How does a small helical protein hold on to a surface that is part oil and part charge? The target here is an NfeD-like C-terminal domain-containing protein from Cyanobacteriota. Its strands and loops mix hydrophobic side chains with acidic and basic ones, so a binder has to cover the former without stranding the latter.

Target sequence: MHTLPNRIELFAAPIEGIVDRPADATRLGRVKTMGTTWNARLYQFEDQIAIASGDRVLVVGRQGNTLLIVPLMD

Starting binder, 92 residues: MARRKLKKFFKRLFKKFPKLYKKFRDEFRDDFEKILKDGEVSAINEEFLSKVEAFAETLDDSPERNAARVLYLYLLWLARRSRRRRRRRRLR

Modelled complex:
Amino acid sequence: MHTLPNRIELFAAPIEGIVDRPADATRLGRVKTMGTTWNARLYQFEDQIAIASGDRVLVVGRQGNTLLIVPLMD
Amino acid sequence: MARRKLKKFFKRLFKKFPKLYKKFRDEFRDDFEKILKDGEVSAINEEFLSKVEAFAETLDDSPERNAARVLYLYLLWLARRSRRRRRRRRLR
Repeated sequence: MHTLPNRIELFAAPIEGIVDRPADATRLGRVKTMGTTWNARLYQFEDQIAIASGDRVLVVGRQGNTLLIVPLMD
Repeated sequence: MARRKLKKFFKRLFKKFPKLYKKFRDEFRDDFEKILKDGEVSAINEEFLSKVEAFAETLDDSPERNAARVLYLYLLWLARRSRRRRRRRRLR
């Protein structure tokens, strides 16, 4: 039994992270936070902003095992 | 500086969600202008944060509600960072 659509779950408080690898056409990005790296995707800003390795991000939630991030606009 | 970052974040968020911009302006009026439009981080206090969180919960379970919650989380991060970086001497 595989139910693919995971709900978007927003966190009660934000967490800082650093982009390890940005997303490309074939792979999710990765973000270092909470002591390890996670698959991650931009949330709310997908078509407006590029991110790069080393950029600071705010982790605002998750969908399944994928973190939802927004840029910290440096 | 945080003021410029805040205005940039809001500008992009509300470009995607223009109806949310109107709802925030109507609900928060002066506080909205100081914080969301002018980027005045010092005006982000616990009372304002509590009101933004509660307001986001009143929206439909929709992309708009989720955008409001993201805005809340960003404001919360700004407020917490400001407190952590405040050293008297700050230096400054």

Every structure and outcome here comes from a model's prediction, and none from an experiment. The binder meets the target mainly through helices 1 and 4. Each design edits the incumbent, the best binder so far, and is compared with it.

## Design 1: A67G, L76I

Binder Ala67 grazes target Gln44, and Leu76 rests on target Ala13 and Pro14. Is predicted binding worse or better with A67G and L76I?

Result: Worse. Ile76 keeps Pro14 but loses Ala13. Glycine and β-branched isoleucine both suit helices less well than the residues they replace, so either could be responsible.

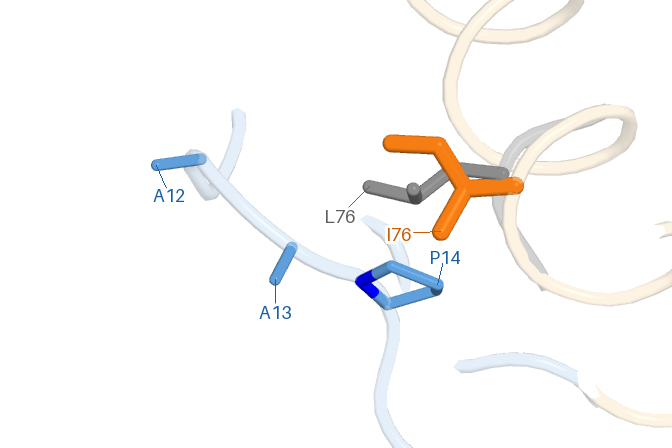
L76I beside target Ala12, Ala13 and Pro14, with the old side chain gray, the new one orange and target residues blue. Each close-up shows one of several predicted models, with close polar atoms joined by dashes; the text follows the consensus of the predictions, so the two can differ.

## Design 2: M1S, N66D

Binder Met1 has no lasting contact, while Asn66 touches target Leu10 and hydrogen-bonds to Tyr43. Are M1S and N66D predicted to enhance affinity, reduce it or leave it alone?

Result: Enhance it, and this becomes the incumbent. Asp66 gives up Tyr43 and lies against target Ile8 and Leu10. Binder Lys5 leaves the like charge of target Arg56 and pairs with Asp55 instead of Asp74. That rearrangement may help, though neither edit is tested alone.

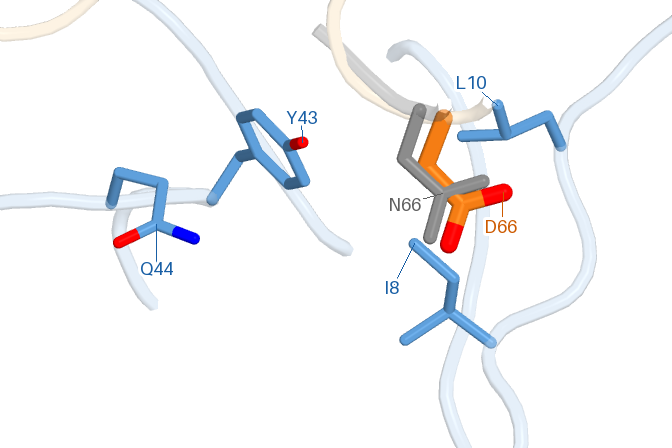
N66D with target Ile8, Leu10, Tyr43 and Gln44.

## Design 3: K5N, P63W, V70I

Binder Lys5 pairs with target Asp55, Pro63 skims Tyr43, and Val70 sits against target Leu10, Tyr43 and Val60. Where do K5N, P63W and V70I land relative to the incumbent?

Result: Below it in the prediction. The pose shifts, and Asn5 hydrogen-bonds to the backbone of target Met73 but cannot form a salt bridge. Trp63 and Ile70 add bulk without new partners. The lost charge is one plausible cost.

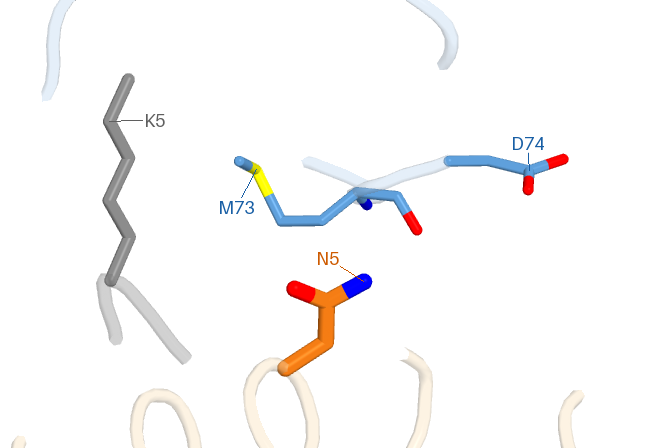
K5N near target Met73 and Asp74, with the old binder overlaid on the new pose.

## Design 4: F9V, D66L

Binder Phe9 nestles among target Tyr43, Gln44, Phe45, Ile49, Val70 and Pro71, while Asp66 meets Ile8 and Leu10. Are F9V and D66L favourable or unfavourable for modelled binding?

Result: Strongly unfavourable. The pose moves, and although Leu66 adds target Tyr43, Val9 holds nothing steadily. Valine is probably too short to replace the aromatic ring.

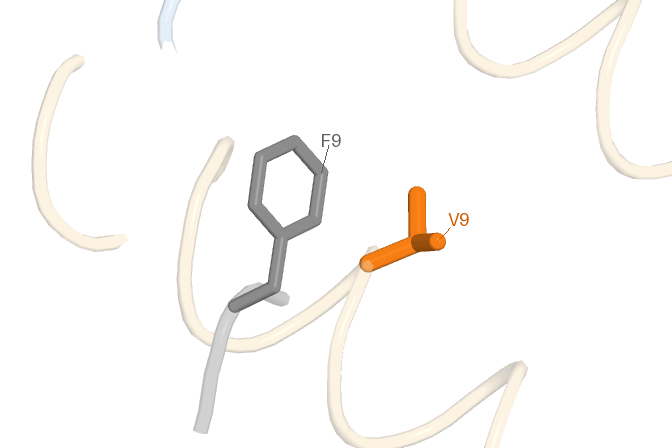
F9V, with the old binder overlaid on the new pose and no target residue close enough to draw.

## Design 5: L6F, A67G, L78P

Binder Leu6 and Leu78 both touch target Met73, and Ala67 makes a backbone hydrogen bond to Tyr43. What should L6F, A67G and L78P do to target engagement?

Result: Much weaker engagement is predicted. Gly67 keeps its bond, but Phe6 and Pro78 both lose Met73. Proline lacks the backbone NH that a helix needs, so it may also distort helix 4.

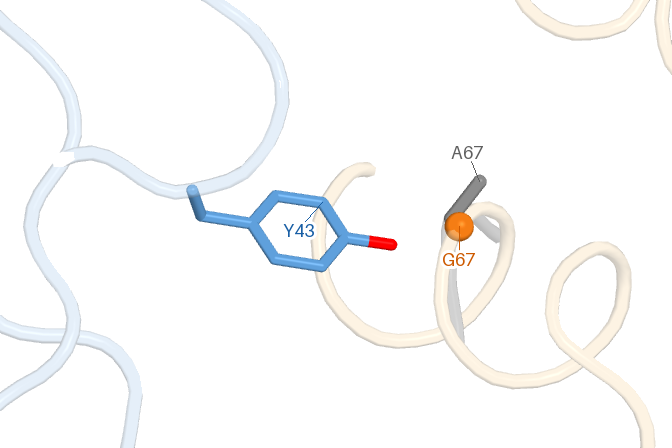
A67G beside target Tyr43.

## Design 6: K5R, W77H, R81E

Binder Lys5 pairs with target Asp55. Trp77 covers target Pro14, Leu58 and Leu72 and hydrogen-bonds to Glu16, while Arg81 brushes Met73 and Asp74. Is predicted binding worse or better with K5R, W77H and R81E?

Result: Better, and all three edits carry forward. Arg5 lies along target Leu72 and Met73 and forms a salt bridge with Asp74. His77 keeps Glu16 and both leucines, and Glu81 pairs with target Arg56. The new charge pairs may outweigh the like charges nearby (Arg56 for Arg5, Glu16 for Glu81), but the credit cannot be divided.

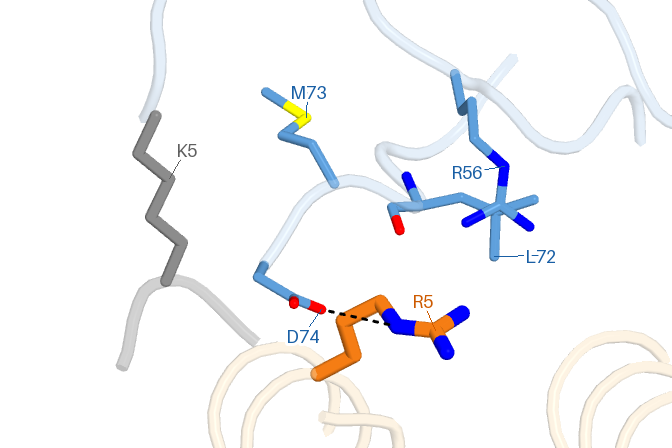
K5R with target Arg56, Leu72, Met73 and Asp74, the old binder overlaid on the new pose.

## Design 7: D38K, R92Q

Binder Asp38, in helix 2, and Arg92, at the tail, have no steady target partners. Are D38K and R92Q predicted to enhance affinity, reduce it or leave it alone?

Result: Leave it about the same, so the incumbent stays. The new residues are equally detached, which probably explains why even a charge reversal goes unnoticed.

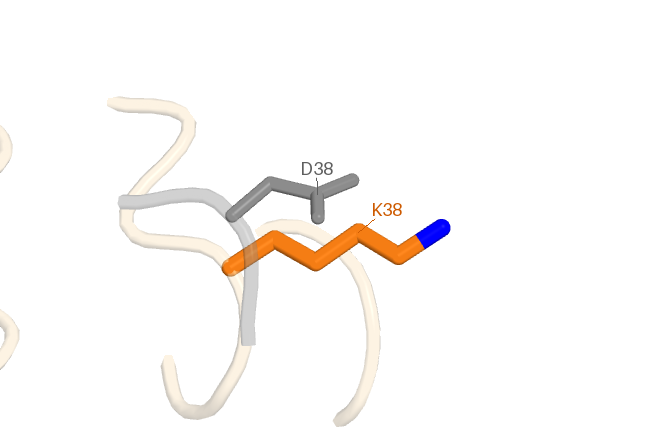
D38K, with no target residue close enough to draw.

## Design 8: L36M, L59I

Binder Leu36, in helix 2, and Leu59, in a loop, lie off the interface. Where do L36M and L59I land relative to the incumbent?

Result: On par in the model. Both swaps preserve hydrophobic character, and neither reaches the target.

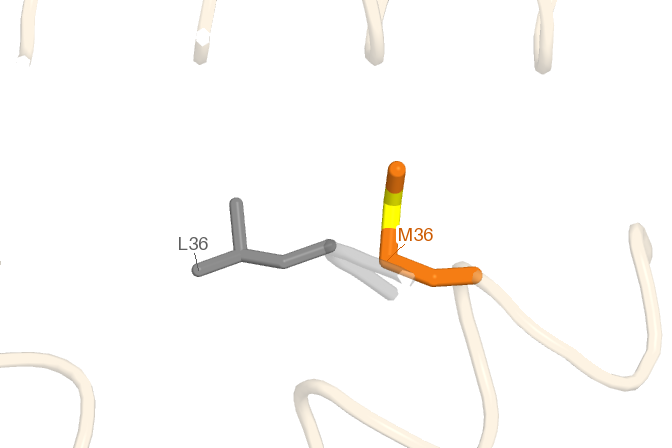
L36M, with the old binder overlaid on the new pose and no target residue in range.

## Design 9: R89A, R92Q

Binder Arg89 and Arg92 belong to the basic tail and make no lasting contacts. Are R89A and R92Q favourable or unfavourable for modelled binding?

Result: Neither; they look neutral. Ala89 and Gln92 also stay clear of the target, so these charges appear dispensable.

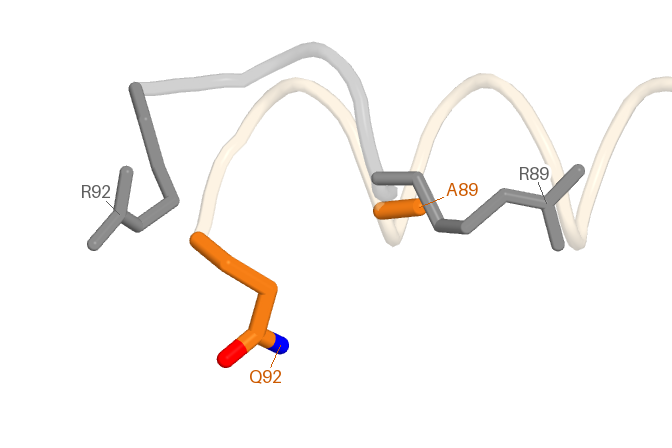
R89A and R92Q, with no target residue near enough to show.

## Design 10: K8A, P63D

Binder Lys8 hydrogen-bonds to the backbone of target Asp74, and Pro63 skims Tyr43. What should K8A and P63D do to target engagement?

Result: Probably no change. Ala8 trades the bond for contact with target Met73, and Asp63 has no steady partner. Binder Phe9 and Arg12 also gain Met73, perhaps offsetting the loss.

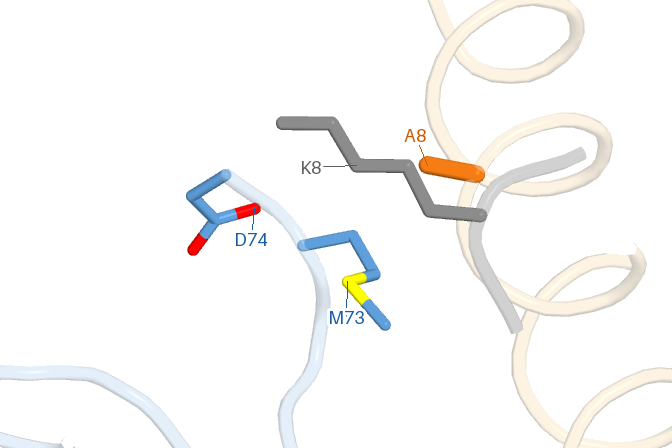
K8A with target Met73 and Asp74.

## Design 11: R5I, K15R

Binder Arg5 spans target Leu72, Met73 and Asp74, while Lys15 grazes Gln48. Is predicted binding worse or better with R5I and K15R?

Result: Worse. Ile5 keeps the hydrophobic contacts but loses the Asp74 salt bridge, and Arg15 holds nothing. As with Asn5, removing the positive charge seems costly.

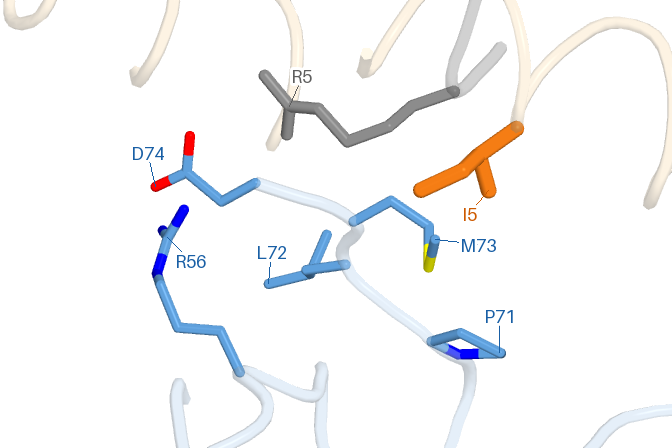
R5I with target Arg56, Pro71, Leu72, Met73 and Asp74.

## Design 12: T58S, S62A, R89A

Binder Thr58 in helix 3, Ser62 in the following loop and Arg89 all lack steady contacts. Are T58S, S62A and R89A predicted to enhance affinity, reduce it or leave it alone?

Result: Leave it about level. The replacements remain off the interface. Binder Arg69 gains a hydrogen bond to the backbone of target Phe11, without evident benefit.

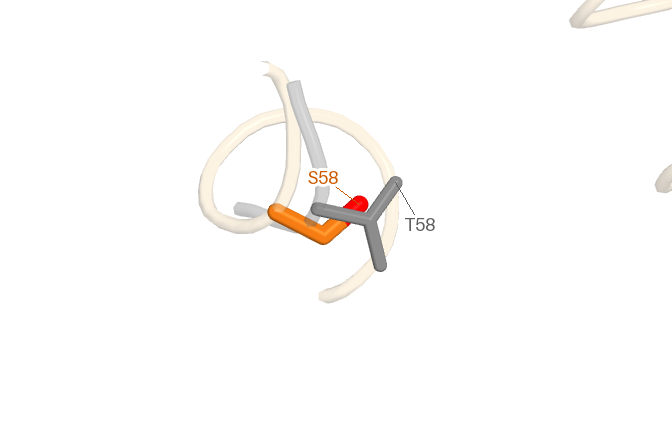
T58S, with no target residue close enough to draw.

## Design 13: S1I, R69Y, Y74W

Binder Ser1 makes a backbone hydrogen bond to target Asp74, Arg69 leans on Leu10, and Tyr74 covers target Val70 and Leu72. Where do S1I, R69Y and Y74W land relative to the incumbent?

Result: Below it in the prediction. Ile1 lets go, and Tyr69 keeps Leu10. Trp74 moves to target Leu58, Met73 and the Pro71 backbone, while binder Lys16 loses its salt bridge to Asp47. With gains and losses mixed, the contacts give no single explanation.

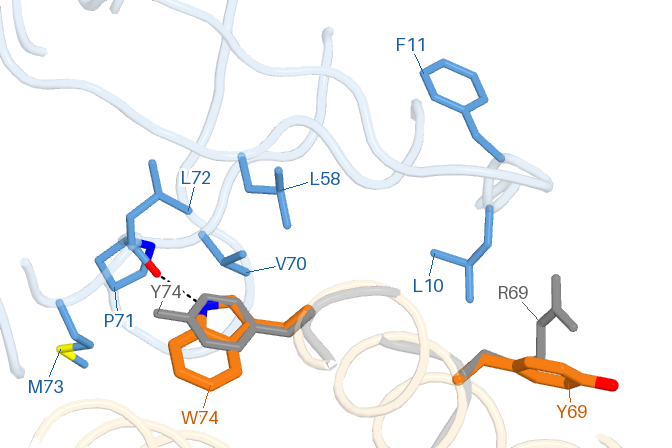
Y74W and R69Y with target Leu10, Leu58, Val70, Pro71, Leu72 and Met73.

## Design 14: F9V, Y72I, H77F

Binder Phe9 contacts target Phe45 and Val70, Tyr72 brushes Ala12, and His77 hydrogen-bonds to Glu16. Are F9V, Y72I and H77F favourable or unfavourable for modelled binding?

Result: Strongly unfavourable. Val9 reaches only target Met73, and Ile72 has no steady partner. Phe77 still touches Glu16 but cannot donate a hydrogen bond. Both designs containing F9V fall sharply, which implicates that edit without isolating it.

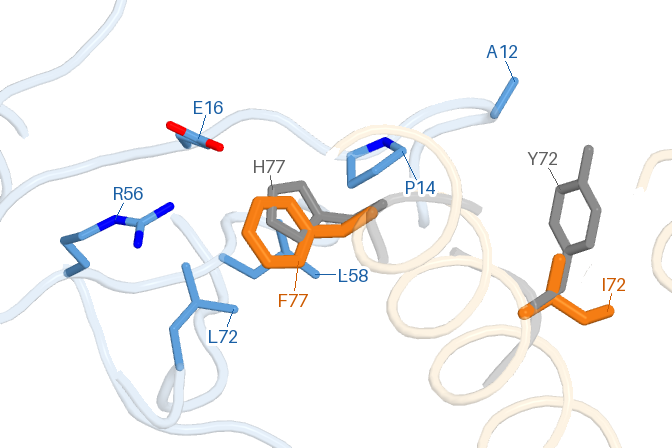
H77F and Y72I with target Ala12, Pro14, Glu16, Leu58 and Leu72.

## Design 15: S1V, R5V, L76T

Binder Ser1 and Arg5 both hold target Asp74, and Leu76 rests on Pro14. What should S1V, R5V and L76T do to target engagement?

Result: Much weaker engagement is predicted. Both polar links to Asp74 vanish, and Val5 keeps only target Met73. Thr76 still meets Pro14, but is smaller and more polar. Losing the grip on the target's acidic end is a likely contributor.

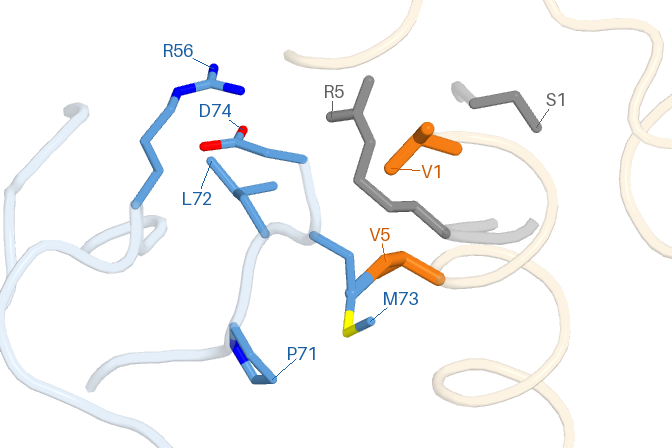
R5V and S1V with target Arg56, Pro71, Leu72, Met73 and Asp74.

## Design 16: V70I, Y72L

Binder Val70 sits against target Leu10, Tyr43 and Val60, and Tyr72 brushes Ala12. Is predicted binding worse or better with V70I and Y72L?

Result: Worse. Ile70 keeps the same neighbours, Leu72 has no steady contact, and backbone hydrogen bonds to target Tyr43 and Gln48 disappear. Both designs containing V70I decline, hinting at little room for extra bulk.

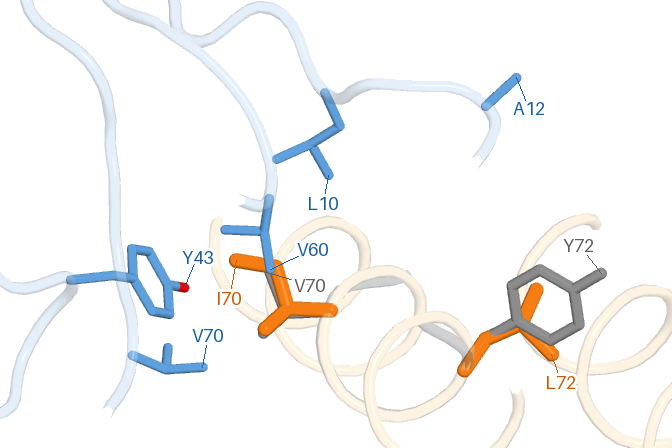
V70I and Y72L with target Leu10, Ala12, Tyr43, Val60 and Val70.

## What this target wants

Design 6 is the overall best, carrying M1S, K5R, N66D, W77H and R81E. It is predicted to bind far better than the start, with a confidently modelled interface.

Final binder: SARRRLKKFFKRLFKKFPKLYKKFRDEFRDDFEKILKDGEVSAINEEFLSKVEAFAETLDDSPERDAARVLYLYLLHLARESRRRRRRRRLR

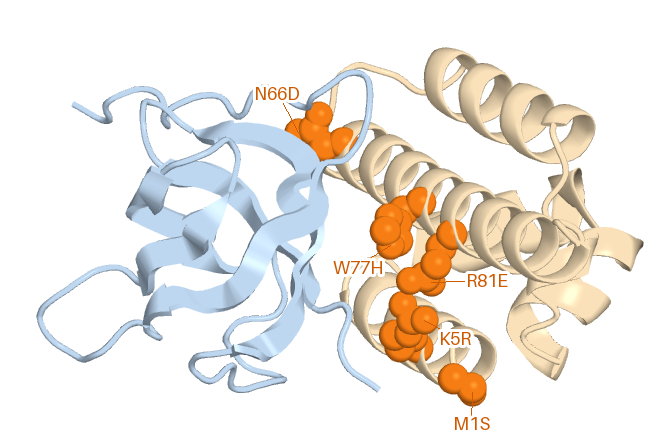
The final complex, with the target pale blue, the binder pale orange and side chains that differ from the start as orange spheres.

The predictions favour a hydrophobic centre. On helix 1, that means a large aromatic at binder position 9 against target Phe45 and Val70. On helix 4, it means a compact valine at 70 against target Tyr43 and Val60, with Leu73 and Leu76 over target Pro14.

Around that centre, they favour matched polar partners: a long cation at binder position 5 for target Asp74, a ring at 77 that can hydrogen-bond to Glu16, and an acid at 81 for Arg56. The best design also has serine at 1 and aspartate at 66, although every edit is tested in company.

The modelled results argue against shrinking binder Phe9, neutralising position 5, enlarging Val70, β-branching at 76, and glycine or proline within helix 4. The edits tried in helices 2 and 3 and the basic tail make little predicted difference.